# Fitting a minibinder to an SCP2 domain-containing protein

The binder covers a largely helical surface of an SCP2 domain-containing protein from Alphaproteobacteria, where hydrophobic side chains form a patch bordered by charged and polar residues.

Target sequence: MKFIKNIKKSVNSKTELVNKGKWVTLKFVLGVNEKDFIFTINSGKIVSIEKRKVDTDTGLFKISASLNSWQKHWLHMPPRDFHDLFAMLSKKIVKIEGNILPLMQNLQYFKDIIASIRNDKVND

Starting minibinder, 67 residues: SEFEELFDSEDKDQIYSIAELLYQQYGDNEEKVLETIDGLDYEGYTPEKAEIVKKELYKLYLKFKSQ

A model of the two together, with the target as the first chain:
Amino acid sequence: MKFIKNIKKSVNSKTELVNKGKWVTLKFVLGVNEKDFIFTINSGKIVSIEKRKVDTDTGLFKISASLNSWQKHWLHMPPRDFHDLFAMLSKKIVKIEGNILPLMQNLQYFKDIIASIRNDKVND
Amino acid sequence: SEFEELFDSEDKDQIYSIAELLYQQYGDNEEKVLETIDGLDYEGYTPEKAEIVKKELYKLYLKFKSQ
């Protein structure tokens, strides 16, 4: 899934977004269908995004949804219920699990990095 | 209520979902719930609105806990 890896490029090129997460140093998991991608973050910069190979390779929390749901979230104009991570959570489109404290402390940062590729016309 | 008057339906749904998530993840651990509510990212809210949200989150958490 090439567009998942594009999140790293999109986030790291946005100085204001990296600075918004300057206190964020952790790993979290983004689930896409049955595939898990481990994000390693250091002071708001995404160091790596790696596909999870073993169940013990993990992060502090996991945010997961179907590929179809993430594709709607990343549309230039997302449909209702897919535009915001917590709208998706409210409708059970997204599942969130694990240690949610750092997620809640930096909620807008995590919303912004996940949505960072939204307006990328090159991703047809 | 003050919460009902100051917040739109999207905000209310988000706040409800956060409270449900707090209960799902922390259960009876009120100390952890209060820590998370206090440390939540209130970007975009005035101090007055943030305090209303904190109170509503805890109120909703207690409702989930009591079920």

The patch includes target F86, L89, I96, I100, L101 and M104. The binder meets it with helix 2, helix 3 and the following loop. All structures and outcomes here are computed predictions, so real binding may differ. Mutations always refer to the binder, and each round builds on, and is compared with, the best design so far.

## Round 1: E10D and Q14M

E10D with Q14M is predicted to be tolerated, leaving the ranking about level. In helix 2, the shorter D10 loses the hydrogen bond to target H83, while M14 rests against target F86 as glutamine did. That hydrogen bond appears dispensable here. Neither mutation is kept.

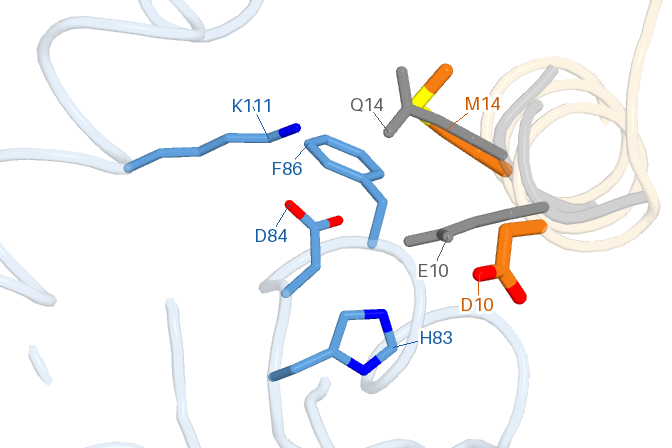
Q14M and E10D beside target H83, D84, F86 and K111, with old side chains gray, new ones orange and target residues blue. Throughout, dashed lines are the polar contacts of just the one model drawn; the text follows the consensus of the predictions, so the two can differ.

## Round 2: S17A and L21F

Together, S17A and L21F are predicted to improve binding. On helix 2, F21 retains leucine's contacts with target I96, I100 and M104 and also reaches F86 and L89. A17 only grazes target F86 and S90, whereas serine sat against L89 and S90.

The ring plausibly covers the patch more fully, with alanine making room, although their effects cannot be separated. Binder E35 also gains contact with target L101, while losses include the salt bridge from binder E20 to target K92. Both mutations carry forward.

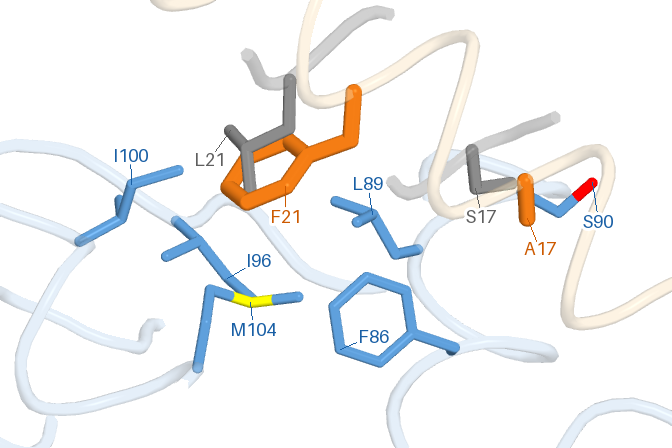
L21F and S17A with target F86, L89, S90, I96, I100 and M104.

## Round 3: F21N, Y26F and L40E

The combination F21N, Y26F and L40E ranks far lower and is discarded. The calculation cannot place this binder reliably. Previously, F21 covered the patch, Y26 touched target I100, and loop residue L40 touched target M104. Putting an amide and a charge against that nonpolar surface is a likely cause.

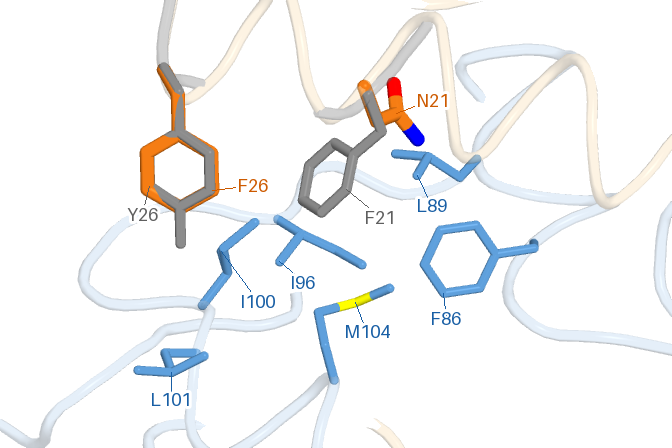
F21N and Y26F overlaid on the earlier pose, near target F86, I100 and M104.

## Round 4: Q14A and I18F

Q14A plus I18F is predicted to be severely damaging, and neither is kept. No dependable complex emerges. Q14 had only marginal contacts, but I18, also in helix 2, nestled against target F86 and M104, where a rigid ring may not fit.

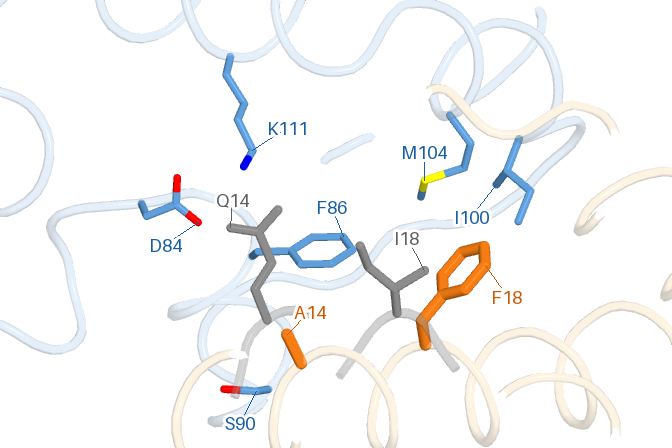
I18F and Q14A with target D84, F86, M104 and K111.

## Round 5: E10Y and Q14R

The calculation disfavors E10Y with Q14R. Y10 preserves the hydrogen bond to target H83, but R14 brings a positive charge close to target K111, suggesting repulsion. Binder I18 and F21 also lose contact with target M104. The pair is dropped.

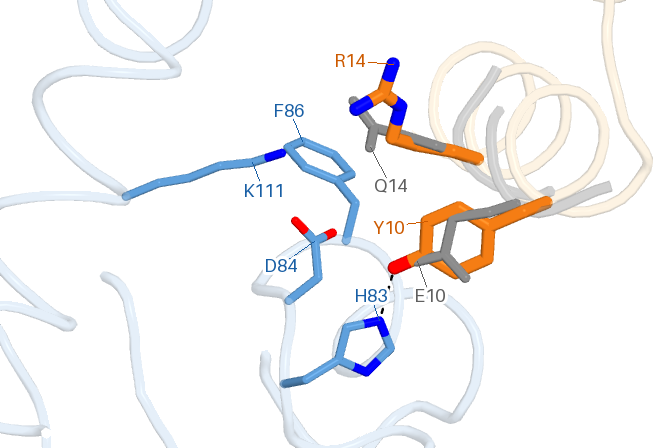
Q14R and E10Y near target H83, D84, F86 and K111.

## Round 6: F21P, Y26F and D41S

F21P, Y26F and D41S are expected to reduce affinity sharply and are set aside. The binder's placement becomes uncertain. Proline removes the ring from the patch and probably distorts helix 2. Serine may also unsettle the loop, where D41 was hydrogen-bonded to the backbone of target M104, L107 and Q108.

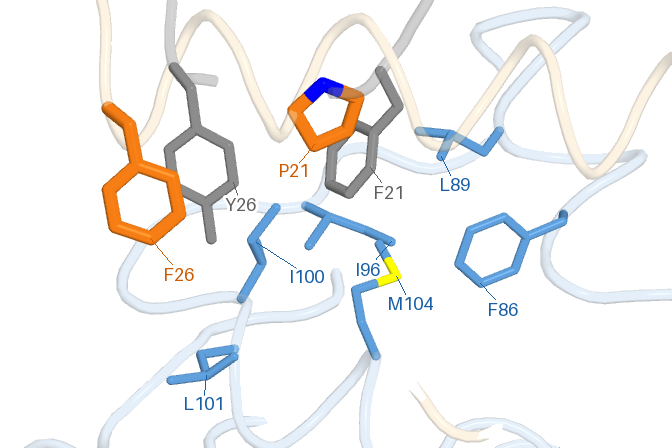
F21P and Y26F with target F86, L89, I100 and M104.

## Round 7: Q14Y and Y26W

With Q14Y and Y26W, the design ranks much lower, so neither stays. Q14 had skimmed target D84, F86 and K111, and Y26 had leaned on target I100. Larger side chains could crowd these helix 2 sites, but there is no trustworthy pose to confirm it.

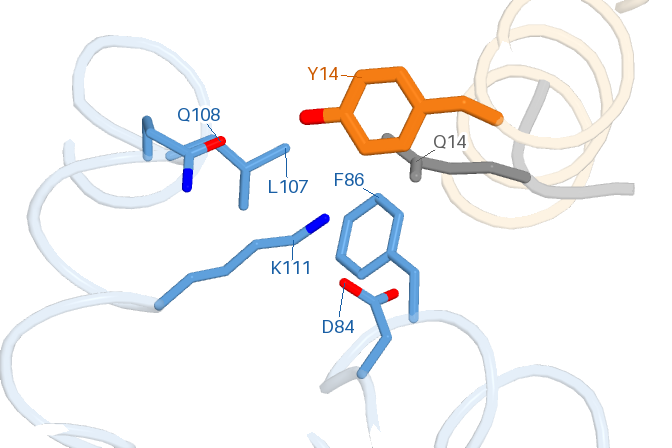
Q14Y beside target D84, F86, L107, Q108 and K111.

## Round 8: Q14E, Q24E and L40M

Q14E, Q24E and L40M are expected to enhance affinity substantially. Where the helix 2 glutamines made only glancing contacts, E14 forms a salt bridge with target K111 and E24 forms another with target K92. M40 lies against target M104, as leucine did.

Pairing with the lysines flanking the patch is a reasonable explanation, even though E14 also approaches the negatively charged target D84. No mutation can be credited alone, and all three carry forward.

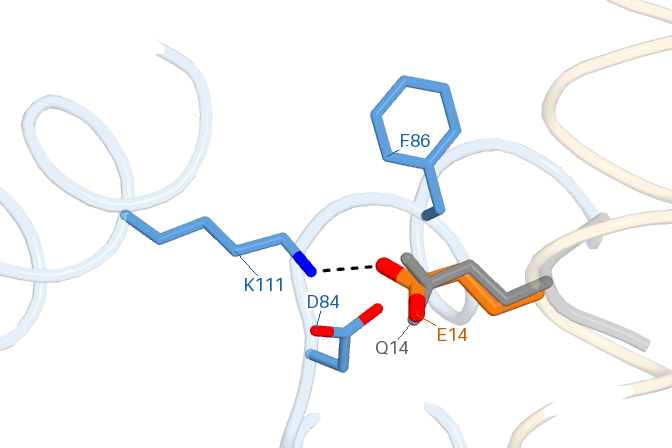
Q14E with target D84, F86 and K111.

## Round 9: E14V, M40D and E43L

E14V, M40D and E43L are predicted to impair binding greatly. V14 touches target D84 but cannot pair with K111, and D40 leaves target M104. In the loop, L43 meets target L107 in place of glutamate's salt bridge to target K20. Binder E24 loses its bridge too. A new one between binder D13 and target R80 apparently cannot compensate, and the set is dropped.

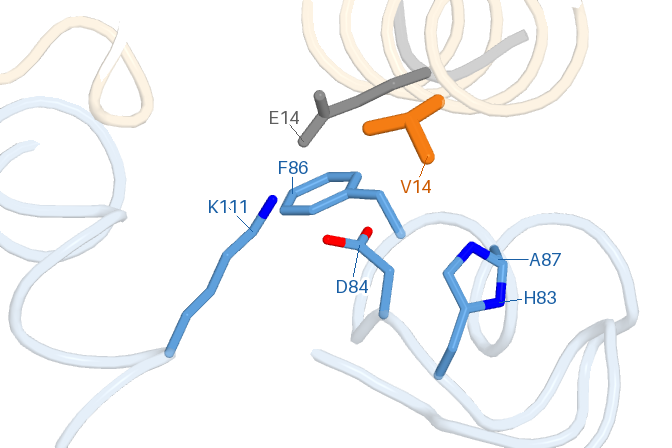
E14V near target H83, D84, F86, A87 and K111.

## Round 10: E14N, F21P and T36Q

The calculation strongly disfavors E14N, F21P and T36Q, and none is retained. It finds no convincing bound arrangement. Proline is again a suspect, but the variant also removes the charge facing target K111 and enlarges helix 3 residue T36, which sat against target L101 and M104.

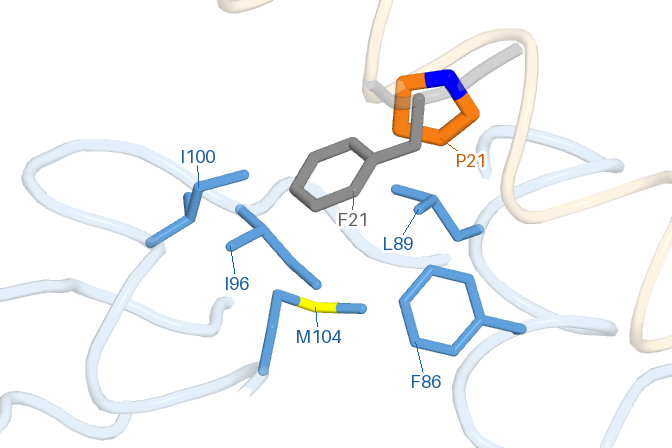
F21P overlaid on the earlier pose, with target F86, L89, I96, I100 and M104.

## Round 11: I18Y, G39R and E43D

Combining I18Y, G39R and E43D is predicted to be highly damaging. Y18 keeps target F86 but trades M104 for L107. R39 in helix 3 reaches target L101 and Q105, where glycine hardly made contact, while D43 loses target K20 and Q108. Binder D41 also loses its hydrogen bond to target L107. Added bulk may shift the interface, and aspartate may be too short. All are discarded.

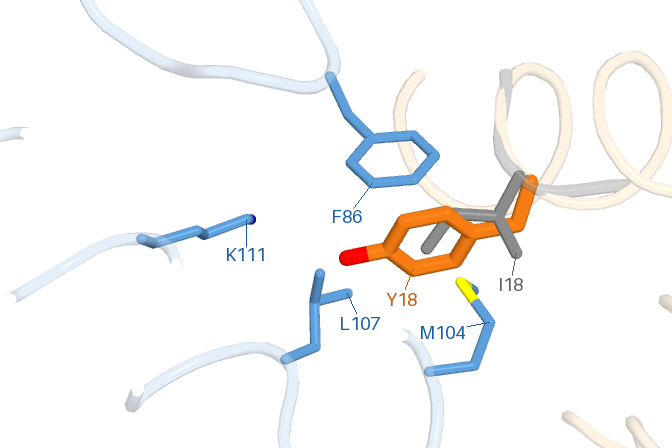
I18Y with target F86, M104, L107 and K111.

## Round 12: E10D, E14D and A17Q

E10D, E14D and A17Q rank far lower and are not kept. Neither aspartate holds a steady contact, so the links to target H83 and K111 disappear. Q17 touches target F86 as alanine did, while binder I18 loses target M104. Since E10D was tolerated in round 1, reduced reach at 14 or extra bulk at 17 seems the likelier cause.

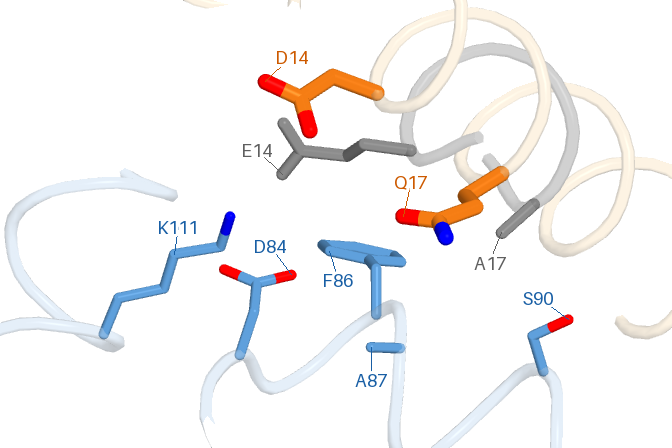
A17Q and E14D beside target D84, F86, S90 and K111.

## Round 13: I18L, F21Y and M40Y

I18L, F21Y and M40Y are expected to reduce affinity greatly and are dropped. The binder has no reliable placement. All three original side chains converged on target M104, so this cluster may be sensitive to altered shape or buried hydroxyl groups.

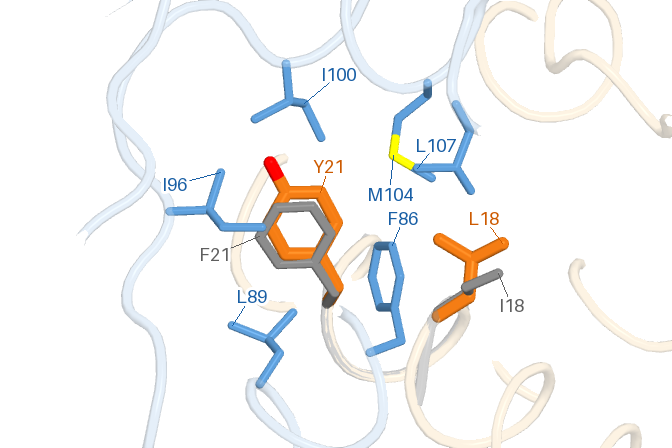
F21Y and I18L overlaid on the earlier pose, near target F86, I100 and M104.

## Round 14: K12R and E35K

K12R with E35K ranks about the same. Neither lysine nor arginine at 12, in helix 2, steadily contacts the target. K35 in helix 3 touches target L101 as glutamate did, suggesting that this contact depends little on charge. The best design so far stands.

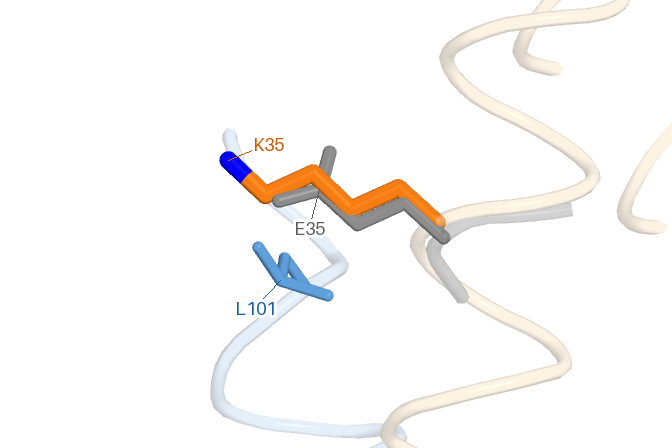
E35K beside target L101.

## Round 15: E24Q, Q25N and E35D

E24Q, Q25N and E35D are predicted to impair binding. Q24 gives up the salt bridge to target K92, N25 maintains contact with target I100, and the shorter D35 scarcely reaches target L101. The lost charge pair and thinner packing could both contribute. None carries forward.

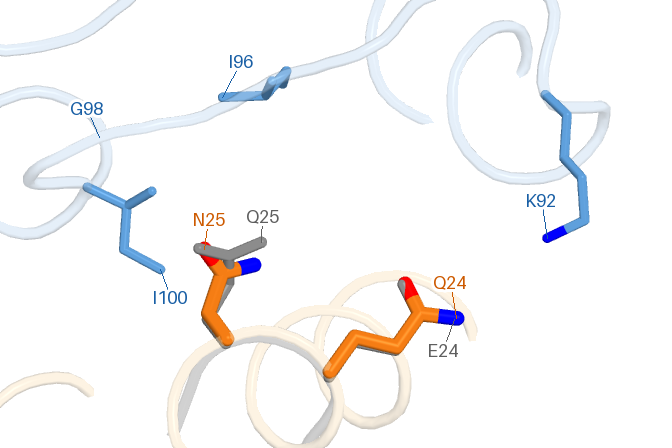
Q25N and E24Q with target K92, I96, G98 and I100.

## Round 16: E35K, G39A and E51A

E35K, G39A and E51A are predicted to be tolerated, with no clear gain, and are not adopted. K35 again meets target L101, and A39 settles against target Q105, which glycine only brushed. Position 51 in helix 4 has no stable target contact either way.

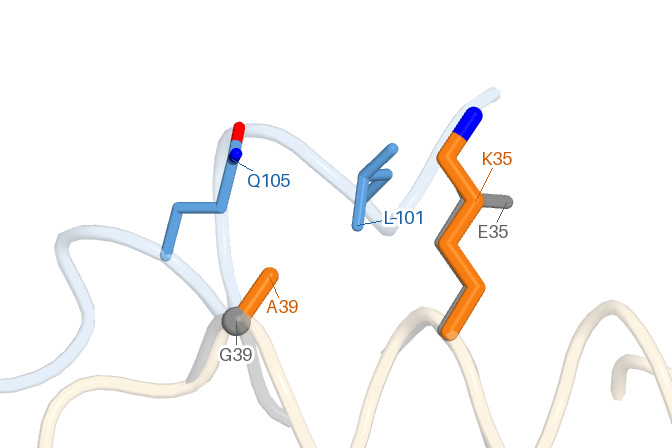
G39A and E35K near target L101 and Q105.

## Round 17: E10Y, Q25Y and E35W

E10Y, Q25Y and E35W are heavily disfavored by the calculation. Y25 keeps target I100 and adds a hydrogen bond to the target G98 backbone. However, Y10 touches target H83 without a hydrogen bond, W35 loses target L101, and binder I18 loses target M104. Bulky rings at the edges may disturb the central packing. The set is discarded.

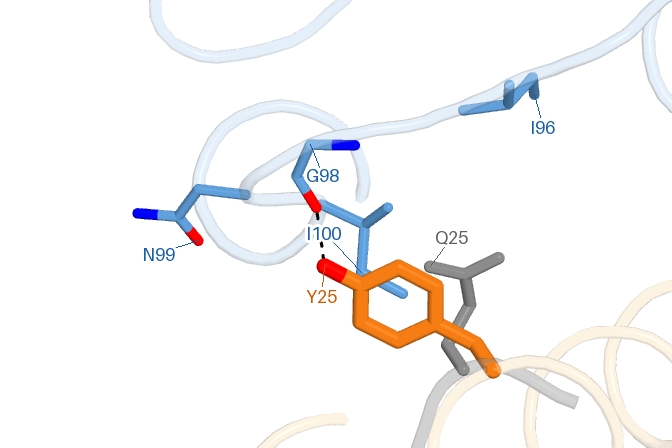
Q25Y with target I96, G98, N99 and I100.

## What this target wants from a binder

The best design overall comes from round 8. It carries Q14E, S17A, L21F, Q24E and L40M, and ranks far higher than the start, with a confidently predicted interface.

Final sequence: SEFEELFDSEDKDEIYAIAEFLYEQYGDNEEKVLETIDGMDYEGYTPEKAEIVKKELYKLYLKFKSQ

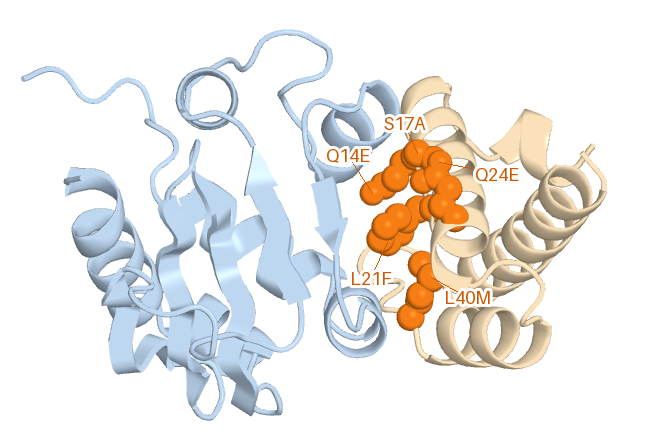
The final complex, with the target pale blue, the binder pale orange and side chains that differ from the start as orange spheres.

The predictions favor a closely fitted hydrophobic center. Binder F21 spans the patch, I18 meets target F86 and M104, and M40 and T36 also adjoin target M104, while a small A17 sits by target F86. Around this center they favor glutamates at binder positions 14, 24 and 43, reaching target K111, K92 and K20 respectively. Binder D41 ties the loop to the target backbone.

Variants with proline or polar groups at 21, rings at 18, acids at 40, a positive charge at 14, or shortened acids at 14 or 43 all rank lower. These mutations came in combinations, so each warning is an inference. The calculation is more permissive at binder positions 12 and 51, and accepts lysine at 35 and alanine at 39.